Mutations in a nanobody designed against the copine-A C2 domain

Target, the C2 domain of Dictyostelium discoideum copine-A: KSGKHAGSMTVIAEEIKNTLQTIKFNLIGKKFDKKDLFGAGCDPYLIISRKVPSTNTFVKIYESQVQKGTLNPVFSGIEMKLEELCGGDMQREIKFEFYDWDRIGKHDYIGEFHTNAQELLQPNQAFNVIN

Starting nanobody (VHH): EVQLVESGGGVVQPGGSLRLSCAASGFTFSDYDMYWYRQAAGIERELIASIDDDGDTNYVDSVKGRFTISRDNSENTMYLQMNSLRAEDTGLYYCAALGFDDDAVVFVNFELYWGQGTLVTVSS

Computed backbone of the complex, before any changes:
């Protein structure tokens, strides 16, 4: 609750924390909708892309391993440099795409959502996936 | 208030079996996804098994075929049956719960509810 500030030692510790450049986050999917294969098993994986403003295109920055046999995937320990995620702009558009892996070739698109680093890195963020 | 209490841990020989329980209170258990995590000394907690509100299960490869997660919604309890135990299964086992009411399908950096853990030691 309310208390006295600890003086200069506390300030120094906070400055050291602000130099960290690597980010980590976790993502849980729940009951993934699969319009084309209703009721079929799902082997989801995730692709994350950052927008390139000059071309209005996306560059892939991360691809997850496939999580076989689940409609409720858990993508743990996603780790990258903050600059890789957002290119130095916390408002940079970031796209999360979900696919259903197919051993024989064509991977089914499940859906996507768009965000930015400022929103994404807050705790307890929830998104709809749009097809 | 949400409470998760694990029990059933202990010392067991390699190849042995244990059954863990997670008693839940303070929420509508049948609406929650439930998880087992384990933590070996010096490493991060790792997810090992999950069961959603409809009873659909998932397992990491290292425990598939040896561990079975289940839930009994009438008793507000989740279980982990652990068979063919190995030395690498030694660790602190936590149950966790994730609850939400909206139609969102992706959850990022969601804080889970956690139990305090029960210790499993597999030693010869």
């Amino acid at each position: 609750k309310s208390g006295k500030h600890a003086g200069s030692m506390t300030v120094i510790a906070e400055e050291i924390k602000n130099t960290l450049q690597t980010i980590k986050f976790n993502l849980i999917g729940k009951k993934f909708d699969k319009k084309d294969l209703f009721g079929a098993g799902c082997d989801p994986y995730l692709i994350i892309s950052r927008k390139v403003p000059s071309t209005n295109t996306f560059v892939k920055i991360y691809e997850s391993q496939v999580q076989k046999g689940t409609l409720n995937p858990v993508f743990s320990g996603i780790e990258m440099k903050l600059e890789e995620l957002c290119g130095g702009d916390m408002q940079r558009e970031i796209k999360f795409e979900f696919y259903d892996w197919d051993r024989i070739g064509k991977h089914d698109y499940i859906g996507e959502f768009h965000t930015n680093a400022q929103e994404l890195l807050q705790p307890n963020q929830a998104f709809n996936v749009i097809n | 208030e949400v409470q998760l209490v694990e029990s059933g841990g202990g010392v067991v020989q390699p190849g042995g079996s244990l059954r863990l329980s997670c008693a839940a209170s303070g929420f509508t258990f049948s609406d929650y996804d439930m998880y087992w995590y384990r933590q070996a000394a010096g490493i991060e907690r790792e997810l090992i098994a999950s069961i959603d509100d409809d009873g659909d299960t998932n397992y990491v490869d290292s425990v598939k075929g040896r561990f079975t997660i289940s839930r009994d919604n009438s008793e507000n309890t989740m279980y982990l049956q652990m068979n063919s135990l190995r030395a690498e299964d030694t660790g602190l086992y936590y149950c966790a719960a994730l609850g939400f009411d909206d139609d969102a399908v992706v959850f990022v950096n969601f804080e889970l509810y956690w139990g305090q853990g029960t210790l499993v030691t597999v030693s010869s």

The site consists mainly of target strands and adjoining loops. The binder's CDR3 forms backbone hydrogen bonds with target segments Asn26 to Lys30 and Asn124 to Asn128, while aspartates in CDR1 and CDR2 pair with target Lys30 and Lys31. From the binder framework, Glu44 forms a salt bridge with target Lys24 and Leu47 rests against target Val74. Numbering is sequential along each chain and follows no antibody scheme. All structures are predicted, and the changes in binding are computed from them rather than measured.

1. The CDR2 mutation p.Asp53Trp is predicted to weaken binding greatly relative to the starting design. Binder Asp53 forms salt bridges with target Lys30 and Lys31, whereas the tryptophan variant yields no reliable model of the complex. Losing the negative charge beside these lysines is a likely cause, and the bulky indole may add to the cost.

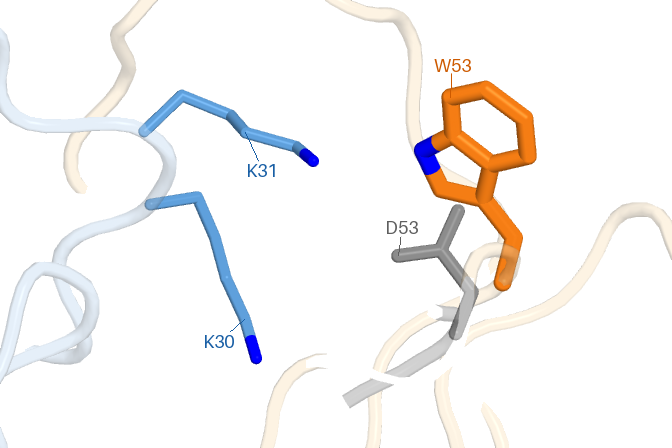
The p.Asp53Trp site, with the old side chain in gray, the new one in orange, and target Lys30 and Lys31 in blue. Here and below, any dashes link polar atoms that lie close in one sampled model; a bond that most other predictions lack is treated as absent in the text.

2. With p.Val106Thr in CDR3, predicted binding is much weaker. Binder Val106 sits against target Leu27, Phe32, Phe98, Phe113 and Val129, and its backbone pairs with target Phe127. The variant cannot be placed with confidence. Threonine has nearly the shape of valine, so the penalty probably comes from bringing a hydroxyl into a hydrophobic cluster.

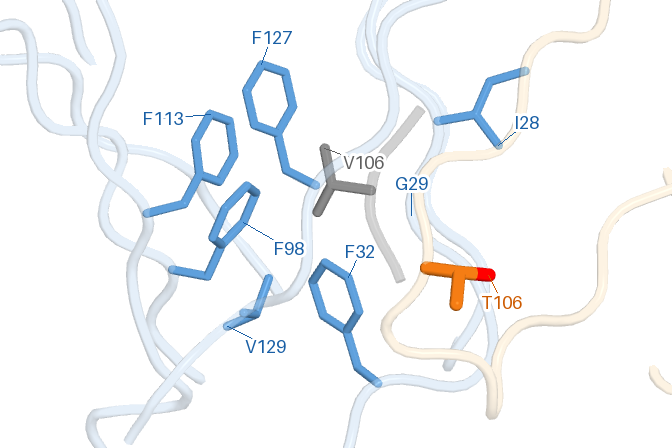
The p.Val106Thr variant laid onto the earlier pose, with target residues including Phe32, Phe98, Phe113 and Val129.

3. The CDR3 mutation p.Ala104Asn is expected to enhance affinity and is carried forward. Binder Ala104 contacts target Ala126 and makes a backbone hydrogen bond to target Asn128. Asn104 instead pairs its backbone with target Lys30, Lys31 and Val129, lies against target Asp33, and uses its amide to bond to the backbone of target Asp33 and Val129. Binder Asp103 also gains contact with target Lys31, and binder Phe107 with target Ile28. This network apparently outweighs the loss of salt bridges from binder Asp52 to target Lys31 and binder Asp53 to target Lys30, and of the contact between binder Phe100 and target Lys30.

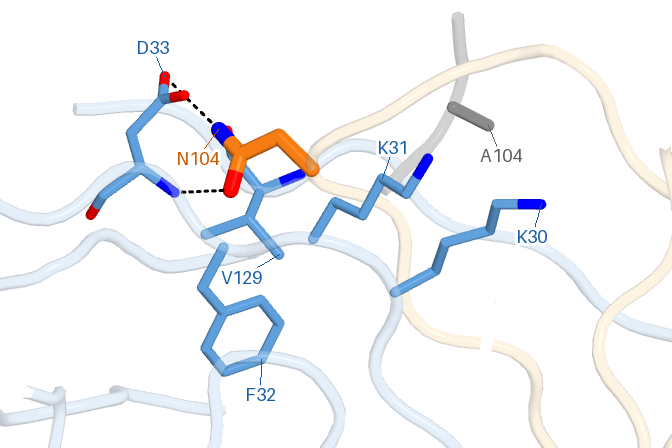
The p.Ala104Asn site with target Lys30 to Asp33 and Val129, the old binder laid onto the new pose.

4. A variant carrying p.Glu111Leu, late in CDR3, is predicted to bind far worse than the running best. Both residues touch target Asn124 and bond to it through their backbone, so the contacts do not explain the difference.

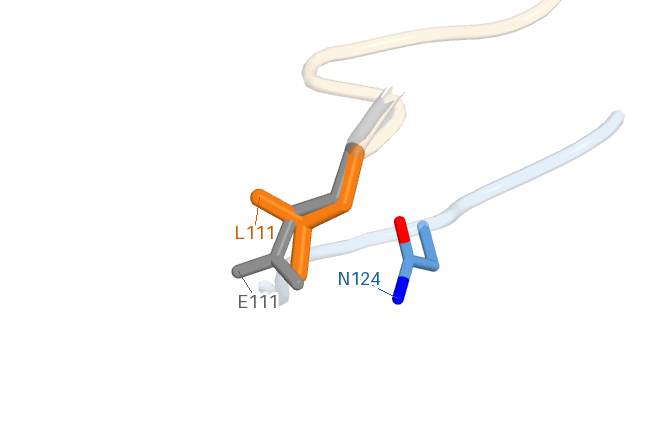
The p.Glu111Leu mutation beside target Asn124.

5. In CDR3, p.Val108Thr is predicted to impair binding severely. Binder Val108 nestles against target Phe25, Leu27, Leu120 and Phe127. Threonine keeps the backbone pairing with target Gln125 and adds a hydrogen bond to the backbone of target Asn26, but loses contact with target Phe25 and Leu120. Neighboring binder Asn109 gives up target Phe25 and Asn26 for bonds to the backbone of target Leu120 and Gln122. The new polar contacts seem a poor exchange for the lost packing and strand pairing.

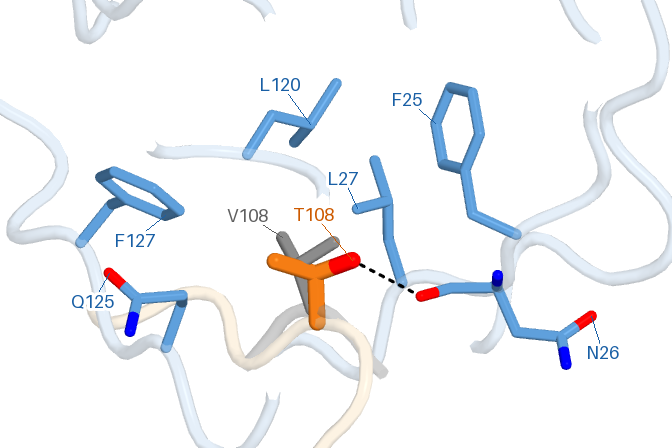
The p.Val108Thr site with target Phe25, Asn26, Leu27, Leu120, Gln125 and Phe127.

6. Predicted binding is much weaker with p.Phe110Leu in CDR3. Leucine lies against target Asn124, as phenylalanine does, and binder Asn109 gains a hydrogen bond to the backbone of target Leu120. These contacts offer no clear reason for the drop.

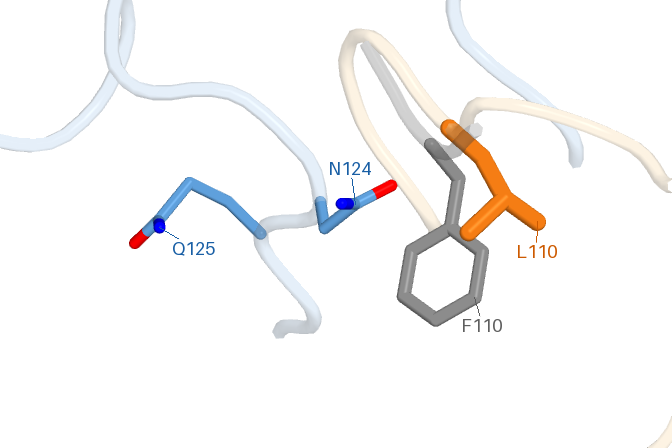
The p.Phe110Leu mutation beside target Asn124 and Gln125.

7. At the same position, p.Phe110Ser is expected to reduce affinity relative to the running best. Serine only grazes target Asn26 and Asn124, so the loss of phenylalanine's packing against Asn124, with nothing to replace it, may account for the result. Size alone is not the explanation, since the larger leucine carries the greater penalty.

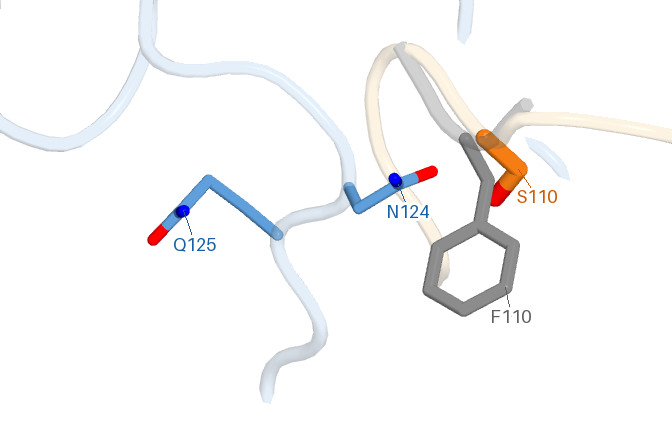
The p.Phe110Ser mutation beside target Asn124 and Gln125.

8. The CDR3 mutation p.Asn104Gly is predicted to weaken binding. Glycine retains the backbone pairing with target Lys30, Lys31 and Val129, but lacks the side chain that engages target Asp33 and Val129. Binder Phe107 also loses contact with target Lys30, and gains elsewhere, including a restored salt bridge from binder Asp53 to that lysine, do not compensate. The comparison suggests that the asparagine side chain itself contributes, although glycine's flexibility may also matter.

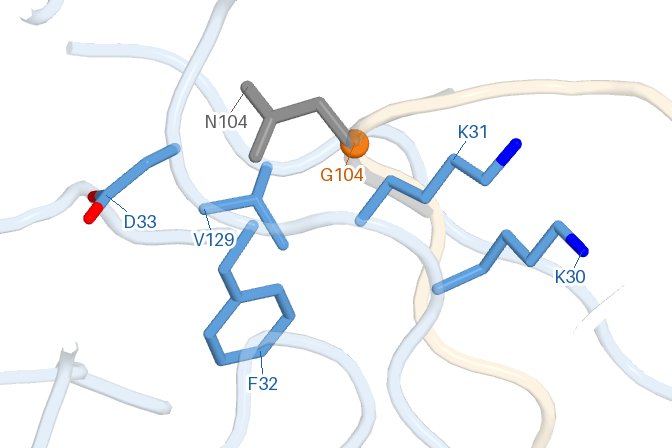
The p.Asn104Gly site with target Lys30 to Asp33 and Val129.

9. With p.Asp56Thr in CDR2, the nanobody is predicted to bind far worse. Binder Asp56 makes only marginal contact with target Asn72, and the variant has no dependable bound structure. So slight a contact does not explain the effect; threonine's branching near the backbone may disturb the shape of the loop.

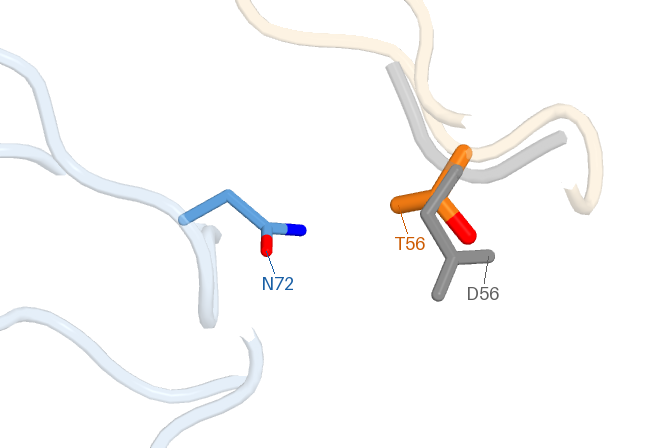
The p.Asp56Thr mutation near target Asn72.

10. In CDR3, p.Asp103Pro is predicted to impair binding. Binder Asp103 rests against target Lys31, whereas proline only brushes target Lys30 and Lys31. Adjacent binder Asn104 also loses its side-chain bond to the backbone of target Val129. Proline removes a negative charge near the lysines, and its ring may hold the neighboring asparagine in a less suitable position.

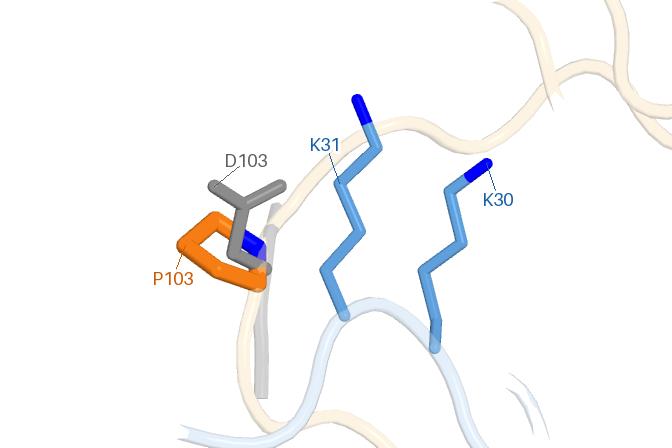
The p.Asp103Pro site with target Lys30 and Lys31.

11. Predicted binding is essentially unchanged by p.Asp56Asn in CDR2, and the running best keeps aspartate. Either residue makes only glancing contact with target Asn72. Taken with the threonine variant, this suggests that side-chain shape matters more than charge at binder position 56.

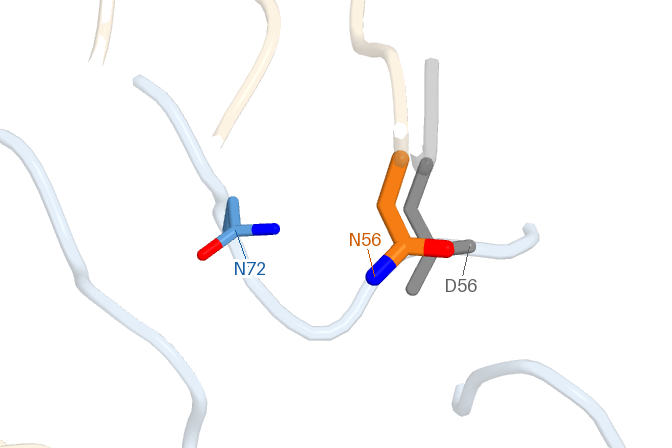
The p.Asp56Asn mutation near target Asn72.

12. The CDR2 mutation p.Asp53Pro is expected to reduce affinity sharply. In the running best, binder Asp53 forms a salt bridge with target Lys31, while proline makes no consistent contact with the target. Binder Asn104 again loses its side-chain bond to target Val129. Proline and tryptophan differ widely but both remove the carboxylate, which points to a role for the charge.

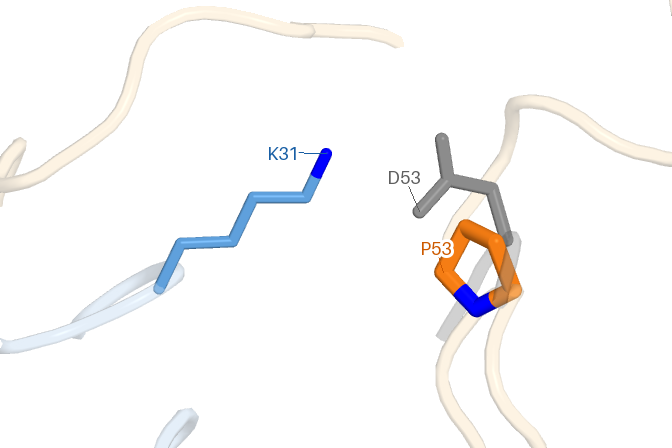
The p.Asp53Pro mutation beside target Lys31.

13. In CDR3, p.Phe107Leu is predicted to strengthen binding and joins Asn104 in the running best. Leucine preserves the backbone pairing with target Ile28 and the contact with target Ala126, but gives up the ring's packing against target Ile28 and Lys30. Binder Asn109 gains a bond to the backbone of target Leu120, though that bond also appears in variants with weaker predicted binding. The contacts leave the gain unexplained; a smaller side chain may simply fit more easily.

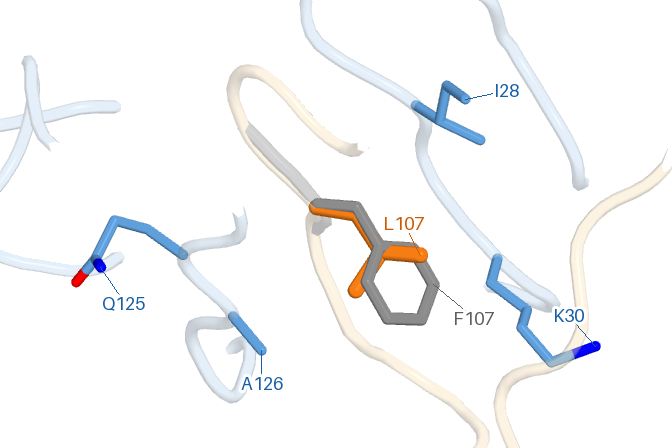
The p.Phe107Leu site with target Ile28, Lys30, Gln125 and Ala126.

14. Predicted binding is far weaker with p.Asn109Pro in CDR3. Binder Asn109 contacts target Phe25, pairs its backbone with target Asn26 and Asn124, and bonds through its side chain to the backbone of target Asn26 and Leu120. No trustworthy placement emerges for the variant. Proline has neither a backbone NH nor a side-chain amide, so it probably cannot sustain this network.

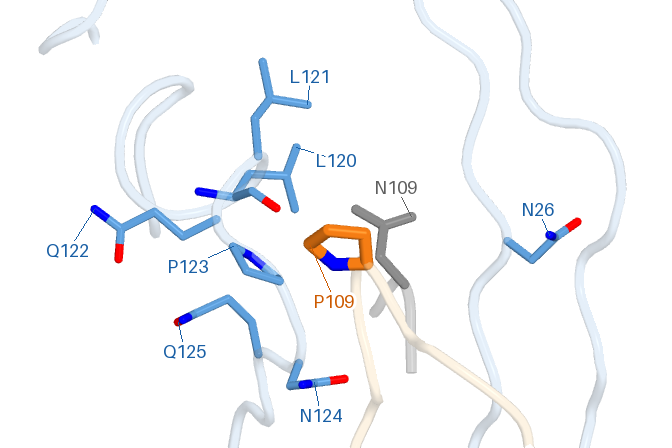
The p.Asn109Pro site with target Asn26 and Leu120 to Gln125.

15. The CDR3 mutation p.Phe110Pro is predicted to improve binding and is retained. Binder Phe110 lies against target Asn124 and Gln125, whereas proline contacts target Ile28. Binder Phe100 also shifts from target Ala126 to Ile28, and target Lys30 gains packing from binder Asp33 and a salt bridge from binder Asp53. Binder Asn109 loses its bond to target Leu120. Since leucine and serine both weaken predicted binding here, the benefit may come from proline's constraint on the backbone, which could settle the loop against target Ile28.

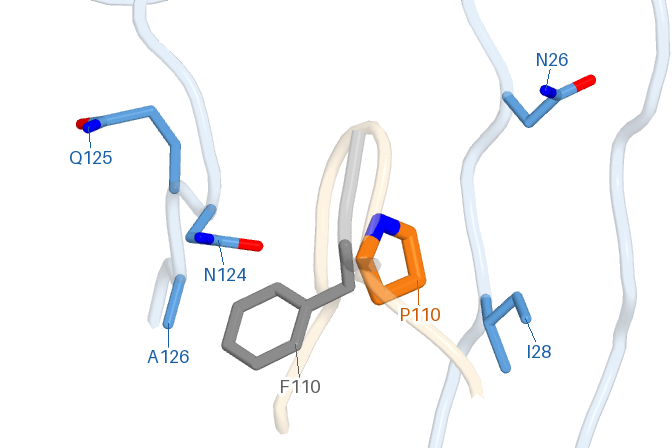
The p.Phe110Pro site with target Asn26, Ile28 and Asn124 to Ala126.

The best design overall combines p.Ala104Asn, p.Phe107Leu and p.Phe110Pro. Its interface is modelled with confidence, and it is predicted to bind far better than the starting nanobody.

Final sequence: EVQLVESGGGVVQPGGSLRLSCAASGFTFSDYDMYWYRQAAGIERELIASIDDDGDTNYVDSVKGRFTISRDNSENTMYLQMNSLRAEDTGLYYCAALGFDDDNVVLVNPELYWGQGTLVTVSS

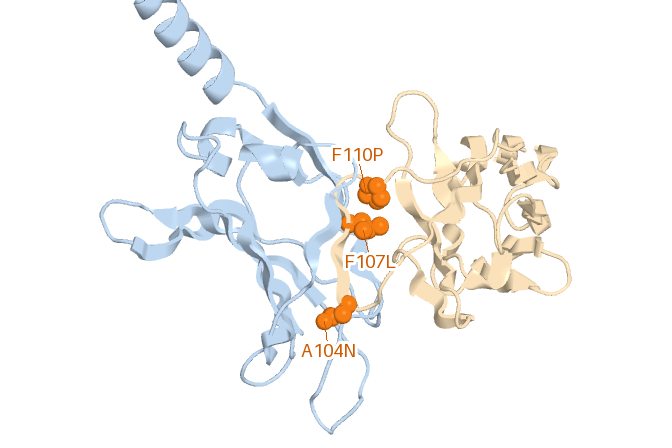
The final complex, with the target in pale blue, the binder in pale orange, and the side chains of binder Asn104, Leu107 and Pro110 as orange spheres.

For this target, the predictions favor a CDR3 whose positions 104 to 109 pair with the target backbone. Binder positions 106 and 108 are best served by nonpolar side chains such as valine, facing the hydrophobic surface around target Leu27. Asparagine suits binder positions 104 and 109, where its amide reaches the target backbone. Leucine is preferred to phenylalanine at 107, and proline is the best residue tested at 110. Acidic residues at binder positions 33, 53 and 54 complement target Lys30 and Lys31, although only 53 is tested by mutation. The predictions also favor keeping binder Asp103 and Glu111, with aspartate or asparagine at 56.

In the binder, they disfavor threonine at 56, 106 or 108, tryptophan at 53, glycine at 104, leucine at 110 or 111, and serine at 110. Proline depends on its setting: it is favored just beyond the paired segment, but disfavored at 53, 103 and 109, where it replaces an aspartate beside a target lysine or a residue bonded to the target backbone.